# Shaping a nanobody against a cyclophilin-like domain

The target is a cyclophilin-like domain-containing protein from Pseudomonadota, and the binder is a 126-residue nanobody.

Target sequence: MKIRLTLGEQVIFASLEDTPSGRDFLSLLPMTLMLEDYNTTEKICDLPRHLSSDKAPKGYAPSAGDITYYAPWGNIAIFYRNFEYSSGLIKLGQIEDNLEGLALTGRIKMQVEAL

Starting nanobody: EVQLVESGGGLVQPGGSLRLSCAASGRTFLINFMAWYRQAPGKGRELVAGIFKDGLTNYADSVKGRFTISRDNAKNTLYLQMNSLRPEDTAVYYCVAKVLLGTDDATPTYDIERYWGQGTLVTVSS

Backbone model:
């Protein structure tokens, strides 16, 4: 399942995994998220409703480029650096392009659309 | 705006119980998620338990089975029942509320605001 991320004039492509959590995320699109930096490793924003955790692993260690959902807070987390194992973290998909736009400091506005 | 005031902290022996309260005031209708965080001396804040507006709850592994989060929407009050307390539960406990803002555009824009209480100290001494 393919999605498009728009950061100002930059367009980035990603893929979602065909899982209950990934399908729930897809069902929220299109939307725009005001992302903020967290831990200098990821950008986060809450979602308007929680996603299904059905059949999801208990957690995992995210890699740079991962699009994830942190179930305990109900937020999307998009990693631009690797991070340690996090319980409750669910992988939704992976960015297929350059991550430099996400690693910039401050809040960023990101439009998310299904393809 | 939302204001949060915690109470119920104190000194307790290992194995004891405490109940924390967090009174929310202001624009509480907009609160989407409430949680308890704690911060032990020299450490960062960690999530203890959270509760969504629809009642779904979550807990840190270290407190599952011992702590219970609940919310009284009529009183705009969040609770944390802490049982079987251990010395490692010693921390300042913070109430947090998150408000999710959305626009009425064809593609909604979502943003959050976070509000924190001043904290209440829990000391579990052996």
């Amino acid at each position: 399942m393919k999605i498009r991320l728009t950061l100002g004039e930059q367009v980035i492509f990603a893929s979602l995994e065909d899982t209950p959590s990934g399908r729930d995320f897809l069902s929220l699109l299109p939307m725009t998220l005001m992302l903020e930096d967290y831990n200098t490793t990821e950008k986060i924003c809450d979602l308007p409703r929680h996603l299904s955790s059905d059949k999801a692993p208990k957690g995992y260690a995210p890699s740079a480029g991962d699009i994830t959902y942190y179930a305990p807070w109900g937020n999307i987390a998009i990693f631009y650096r690797n991070f340690e194992y996090s319980s409750g973290l669910i992988k939704l998909g992976q960015i297929e392009d350059n991550l430099e736009g996400l690693a910039l400091t401050g809040r960023i506005k990101m439009q998310v659309e299904a393809l | 705006e939302v204001q949060l005031v915690e109470s119920g902290g104190g000194l307790v022996q290992p194995g004891g119980s405490l109940r924390l309260s967090c009174a929310a005031s202001g624009r509480t209708f907009l609160i989407n998620f409430m949680a308890w965080y704690r911060q032990a001396p020299g450490k960062g804040r960690e999530l203890v338990a959270g509760i969504f507006k629809d009642g779904l709850t979550n807990y840190a592994d270290s407190v599952k089975g011992r702590f219970t989060i609940s919310r009284d929407n009529a009183k705009n009050t969040l609770y944390l029942q802490m049982n079987s307390l251990r010395p490692e539960d010693t921390a300042v406990y913070y109430c947090v509320a998150k408000v999710l803002l959305g626009t009425d555009d064809a593609t909604p824009t979502y943003d959050i605001e976070r509000y924190w209480g001043q904290g209440t100290l829990v000391t579990v001494s052996s």

The site spans strands and loops of the target. It includes the stretch from Pro30 to Met34, the acidic Asp46, and the rings of Pro48, His50, Pro72 and Trp73. Numbering is sequential along each chain and follows no antibody scheme.

Every structure and outcome here is a computed prediction, unverified by measurement. Each trial makes its substitutions in the running best binder and is compared with it.

## The CDR3 loop

Problem: Can you tell me what changing threonine 107 to phenylalanine and threonine 109 to tyrosine does to affinity?

Solution: It leaves predicted affinity about unchanged, so the starting design stays. Phe107 still touches target Pro30 and Met31 and also reaches Gln111 and Glu113, while Tyr109 keeps the same partners as threonine. Hydrogen bonds are both gained and lost elsewhere, so the changes may cancel.

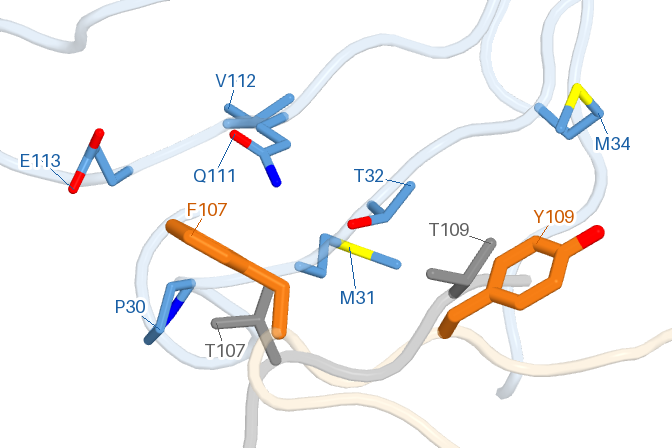
Threonine 107 to phenylalanine and threonine 109 to tyrosine near target Pro30, Met31, Thr32 and Met34, with old side chains gray, new ones orange and target residues blue. The close-ups each come from a single predicted structure, whose polar contacts are dashed; a bond that most other predictions lack is treated as absent in the text.

Problem: Could you check whether proline 108 to threonine gives the target a stronger partner?

Solution: Yes, a stronger predicted partner, which becomes the running best. Both residues form a backbone hydrogen bond with target Thr32, but threonine also rests against Pro30 and Met31. This closer fit may explain the gain, though contacts shift elsewhere too, including a new one between binder Val96 and target Trp73.

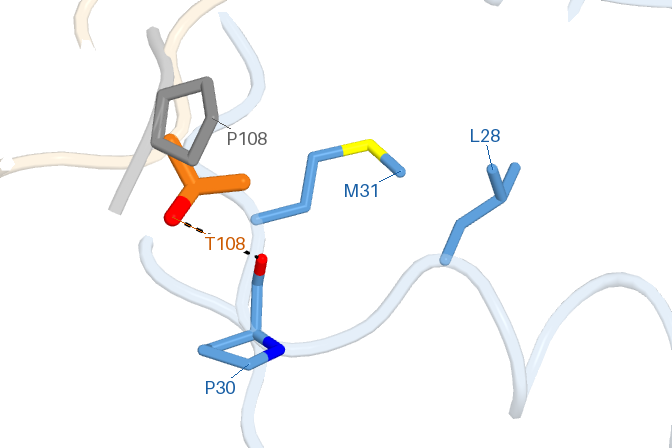
Proline 108 to threonine, with target Leu28, Pro30 and Met31.

Problem: Is valine 96 to leucine, together with leucine 100 to serine, predicted to strengthen or weaken binding?

Solution: It is predicted to weaken it greatly, and the pair is dropped. Val96 lies against target Trp73, while Leu100 only grazes target Pro48. The variant cannot be placed reliably on the target. Leucine might crowd the tryptophan, but neither substitution is tested alone.

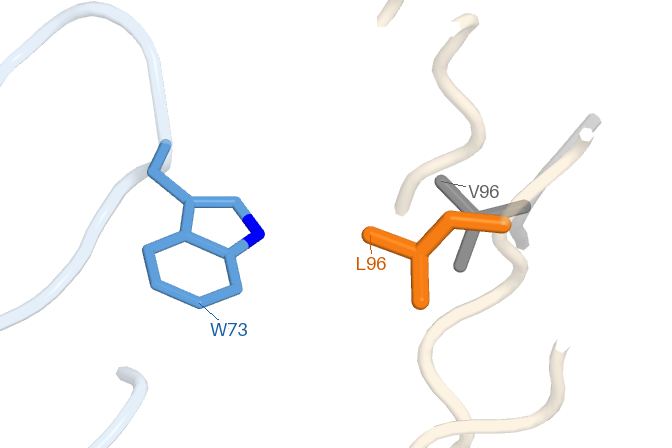
Valine 96 to leucine, with target Trp73.

Problem: What happens to affinity when tyrosine 110 to aspartate is introduced?

Solution: Predicted affinity falls, so tyrosine stays. Its ring lies against target Met31 and Pro48, whereas aspartate touches target Met34 and forms a salt bridge with Arg107. Binder Thr108 also loses its packing. The new charge pair apparently cannot repay the lost nonpolar contact.

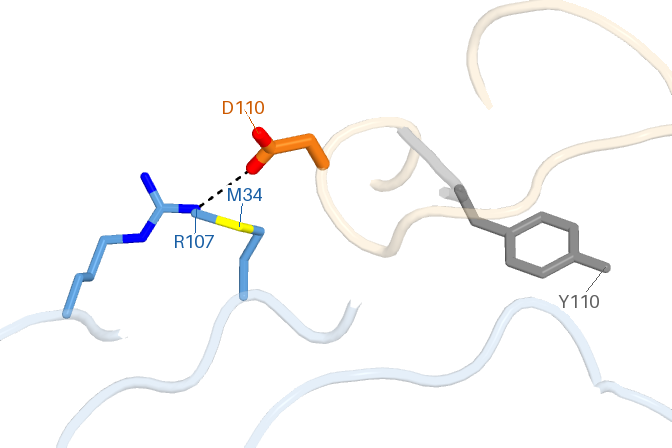
Tyrosine 110 to aspartate, with target Met34 and Arg107 and the old binder laid onto the new pose.

## CDR1, CDR2 and their CDR3 neighbours

Problem: Does changing asparagine 32 to isoleucine and phenylalanine 33 to isoleucine weaken or strengthen the association?

Solution: It strengthens the modelled association, and both are carried forward. In CDR1, Ile32 packs against target Pro48 where asparagine bonded to its backbone, and Ile33 keeps the contact with target Trp73. Binder Ala35 now meets Trp73 too, while binder Lys98 trades its salt bridge to target Asp46 for hydrogen bonds to the target backbone. Branched nonpolar side chains plausibly suit these rings, though neither substitution can be credited alone.

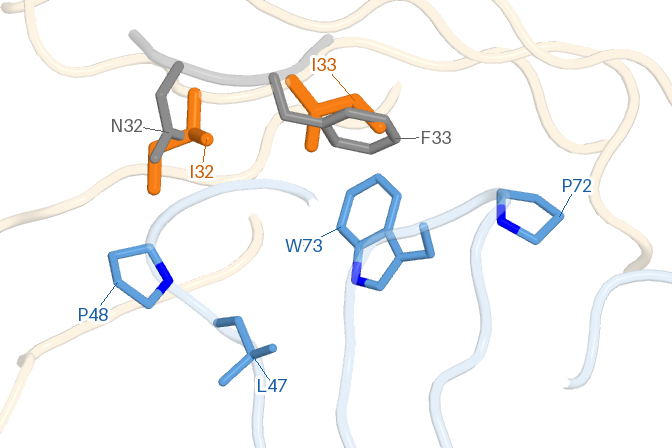
Asparagine 32 to isoleucine and phenylalanine 33 to isoleucine, with target Leu47, Pro48, Pro72 and Trp73.

Problem: True or false: leucine 56 to serine, with threonine 109 to valine, changes binding very little?

Solution: False; predicted binding deteriorates sharply, and neither is kept. Leu56 in CDR2 leans on target His50, while Thr109 in CDR3 just brushes target Thr32 and Met34. Serine may be too small to cover the histidine, but with no dependable structure for this complex, the cause stays open.

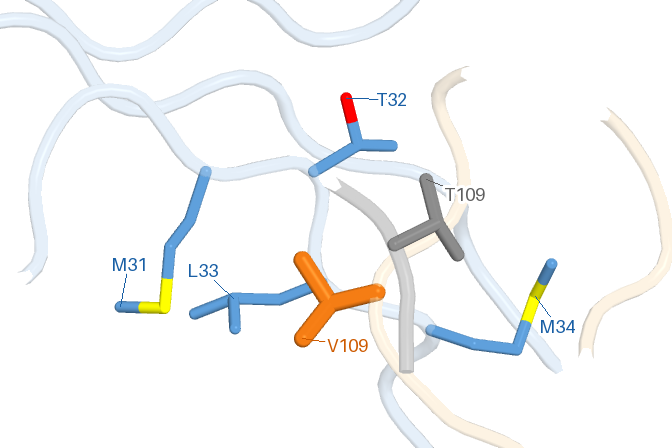
Threonine 109 to valine, with target Met31, Thr32, Leu33 and Met34.

Problem: What does changing phenylalanine 52 to tyrosine and tyrosine 110 to tryptophan do to affinity?

Solution: It lowers predicted affinity, so the running best stands. Tyr52 in CDR2 still meets target His50 and adds hydrogen bonds to Tyr69 and the backbone of Ala71 and Gly74. Trp110 still touches target Met31 and Pro48. These contacts do not explain the loss, although burying a hydroxyl group generally carries a cost.

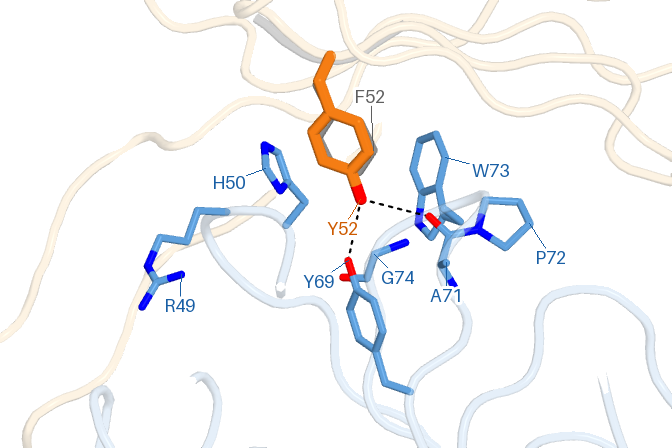
Phenylalanine 52 to tyrosine, with target His50, Tyr69, Ala71 and Gly74.

Problem: Could you check whether leucine 56 to tyrosine, plus isoleucine 112 to arginine, makes a stronger partner?

Solution: No, a much weaker one is predicted, and both are discarded. Leu56 covers target His50, and Ile112 in CDR3 nestles against target Asp46, Leu47 and Pro48. The variant's position on the target is uncertain. Either larger side chain might fit poorly, even though arginine's charge would seem to complement Asp46.

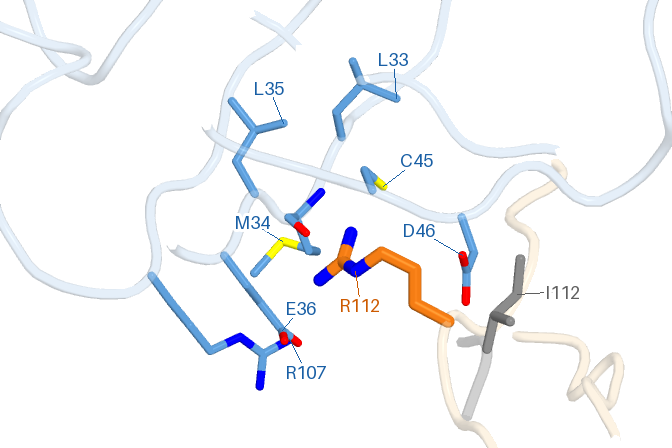
Isoleucine 112 to arginine, laid onto the earlier design's pose, with target Met34, Glu36, Asp46 and Arg107.

## Around target Asp46, Pro72 and Trp73

Problem: Is arginine 114 to aspartate predicted to strengthen or weaken binding?

Solution: It is predicted to weaken it, so arginine remains. Arg114 in CDR3 forms a salt bridge with target Asp46 and lies against Trp73. Aspartate gives up both and puts a negative charge near Asp46. Lost contact and repulsion probably outweigh the salt bridge that binder Lys98 regains.

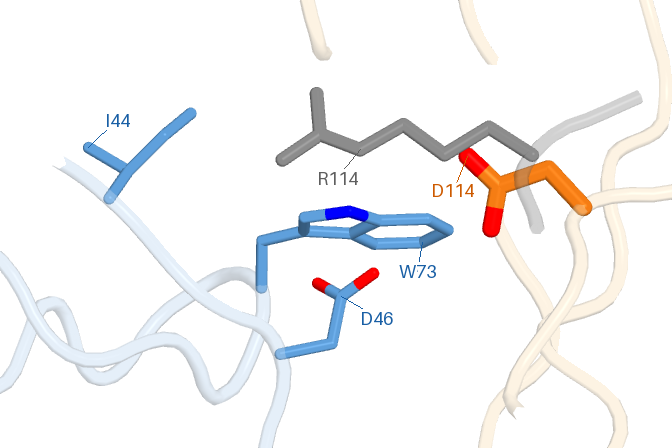
Arginine 114 to aspartate, with target Ile44, Asp46 and Trp73.

Problem: What happens to affinity with leucine 30 to asparagine and asparagine 58 to histidine?

Solution: Computed affinity rises, and this variant becomes the running best. In CDR2, Asn58 touches target Pro72, whereas the histidine ring spans both Ala71 and Pro72. Binder Lys98 also recovers its salt bridge with target Asp46. Position 30 in CDR1 has no lasting target contact before or after, but it could act indirectly, so the gain belongs to the pair.

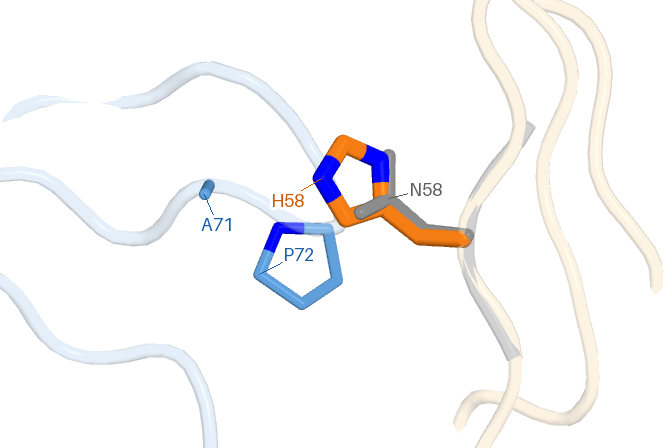
Asparagine 58 to histidine, with target Ala71 and Pro72.

Problem: Does alanine 35 to tyrosine, with arginine 114 to tryptophan, weaken or strengthen the association?

Solution: It greatly weakens the modelled association, and the pair is rejected. Tyr35 in CDR1 still touches target Trp73 and adds a bond to its backbone, but binder Ile33 and Tyr37 stop packing there. Trp114 offers target Asp46 a hydrogen bond in place of a salt bridge. Crowding and the lost charge may both contribute.

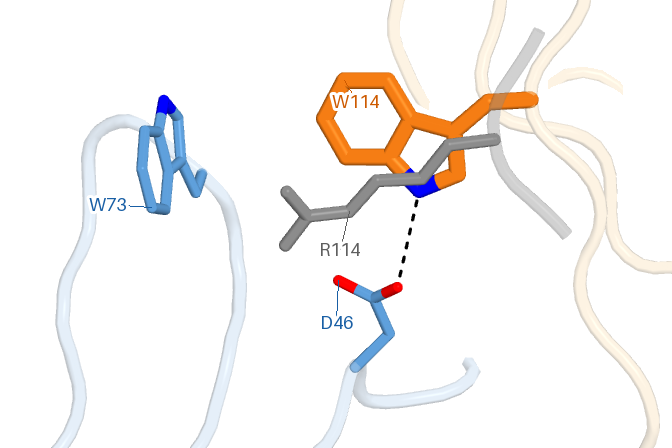
Arginine 114 to tryptophan, with target Asp46 and Trp73.

Problem: True or false: phenylalanine 52 to histidine, with arginine 114 to phenylalanine, changes binding very little?

Solution: False; predicted binding deteriorates severely, and the running best holds. The substitutions replace a nonpolar ring lying on target His50 and Gly74 and remove a positive partner for Asp46. No trustworthy arrangement of the complex emerges, so the new contacts are unknown.

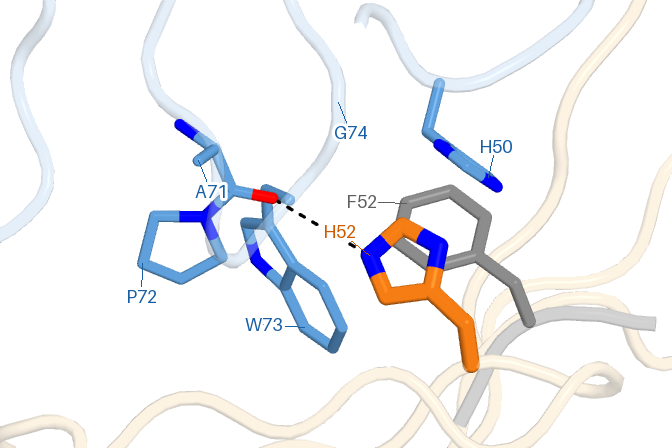
Phenylalanine 52 to histidine, with target His50, Pro72, Trp73 and Gly74.

## Across target Pro30, Asp46, Pro48 and His50

Problem: Can you tell me what threonine 108 to leucine, with arginine 114 to tyrosine, does to affinity?

Solution: It lowers expected affinity, and neither is adopted. Leu108 preserves threonine's contacts with target Pro30, Met31 and Thr32. Tyr114 touches and hydrogen-bonds to target Asp46 and Trp73 but cannot form arginine's salt bridge. The missing charge is a plausible cause, though this trial does not isolate it.

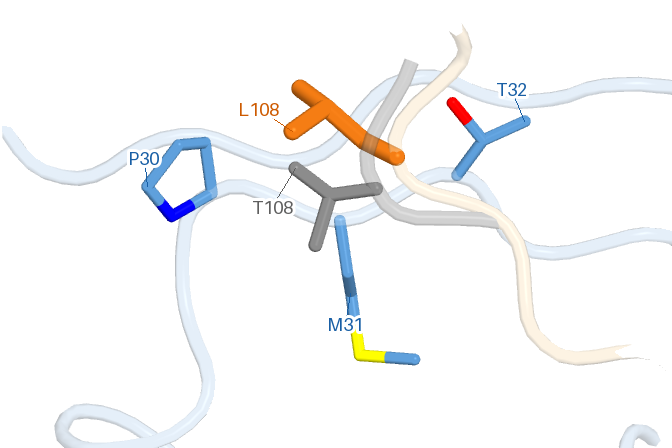
Threonine 108 to leucine, with target Pro30, Met31 and Thr32.

Problem: Does leucine 56 to aspartate, with arginine 114 to glycine, give the target a stronger partner?

Solution: No, a weaker predicted partner, which is set aside. Asp56 still meets target His50, but Gly114 has no side chain to reach target Asp46 or Trp73. Binder Lys98 also loses its bond to the backbone of target Leu47. This fits a role for arginine, although the new charge at 56 may matter too.

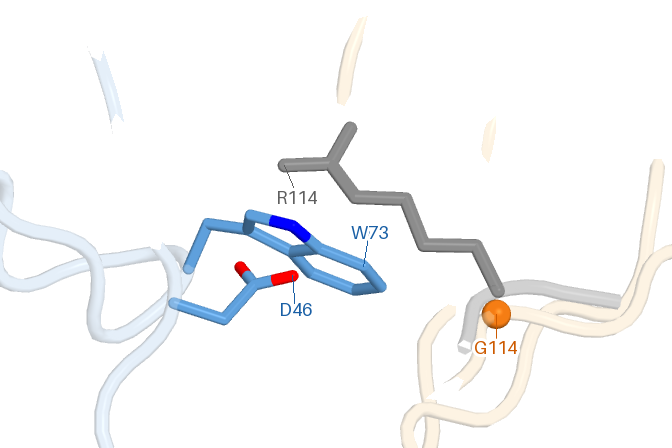
Arginine 114 to glycine, with target Asp46 and Trp73.

Problem: Is isoleucine 32 to proline predicted to strengthen or weaken binding?

Solution: It is predicted to weaken it, so isoleucine stays. Both residues touch target Pro48, but with proline the binder's framework Tyr37 loses contact with target Trp73. Proline's constrained backbone may reshape CDR1 and disturb the nearby packing.

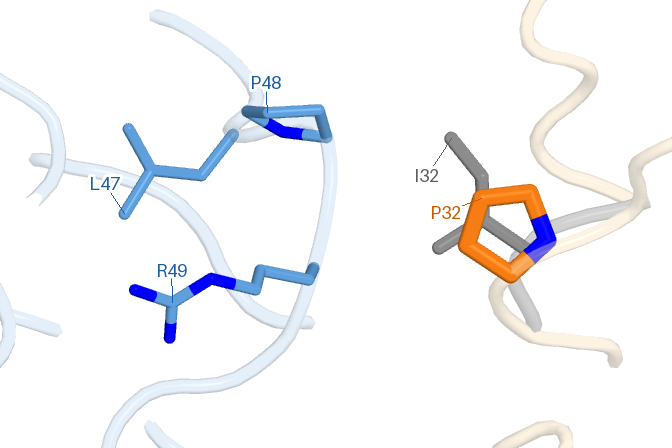
Isoleucine 32 to proline, with target Leu47, Pro48 and Arg49.

## The whole interface

The overall best design carries leucine 30 to asparagine, asparagine 32 to isoleucine, phenylalanine 33 to isoleucine, asparagine 58 to histidine and proline 108 to threonine. It is predicted to bind far better than the starting nanobody, and its interface is modelled with confidence.

Final nanobody: EVQLVESGGGLVQPGGSLRLSCAASGRTFNIIIMAWYRQAPGKGRELVAGIFKDGLTHYADSVKGRFTISRDNAKNTLYLQMNSLRPEDTAVYYCVAKVLLGTDDATTTYDIERYWGQGTLVTVSS

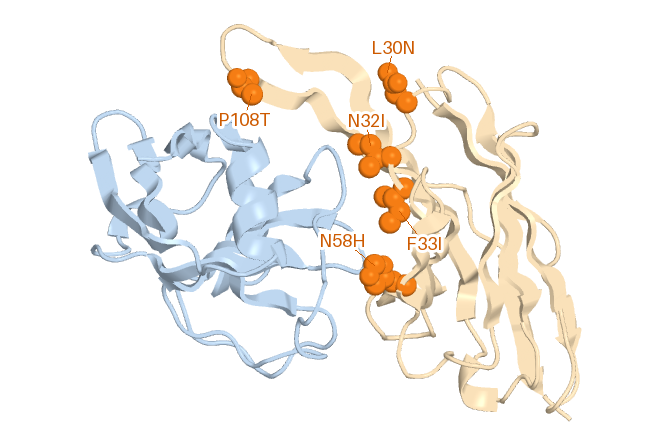
The final complex, with the target pale blue, the binder pale orange and side chains that differ from the start as orange spheres.

The predictions favor a binder that surrounds target Trp73 with compact nonpolar side chains at 33, 35 and 96, backed by framework Tyr37. Target Pro48 suits the binder's Ile32, Ile112 and aromatic Tyr110. Target Asp46 calls for positive charge, supplied by binder Lys98 and Arg114; every variant lacking that arginine fares worse, though only aspartate is tested alone.

In CDR2, the favored design sets nonpolar Phe52 and Leu56 and hydrogen-bonding Asp54 against target His50, with the His58 ring over target Ala71 and Pro72. In CDR3, Thr108 covers target Pro30 and Met31 while its backbone pairs with target Thr32.

The predictions argue against aspartate at binder positions 110 and 114 and proline at 32. Less certainly, because the substitutions come in pairs, they disfavor extra bulk at 35, 96 and 112 and the replacements tried for Phe52 and Leu56. Overall, they favor preserving close nonpolar packing and the charge pairs at target Asp46 over simply adding polar contacts.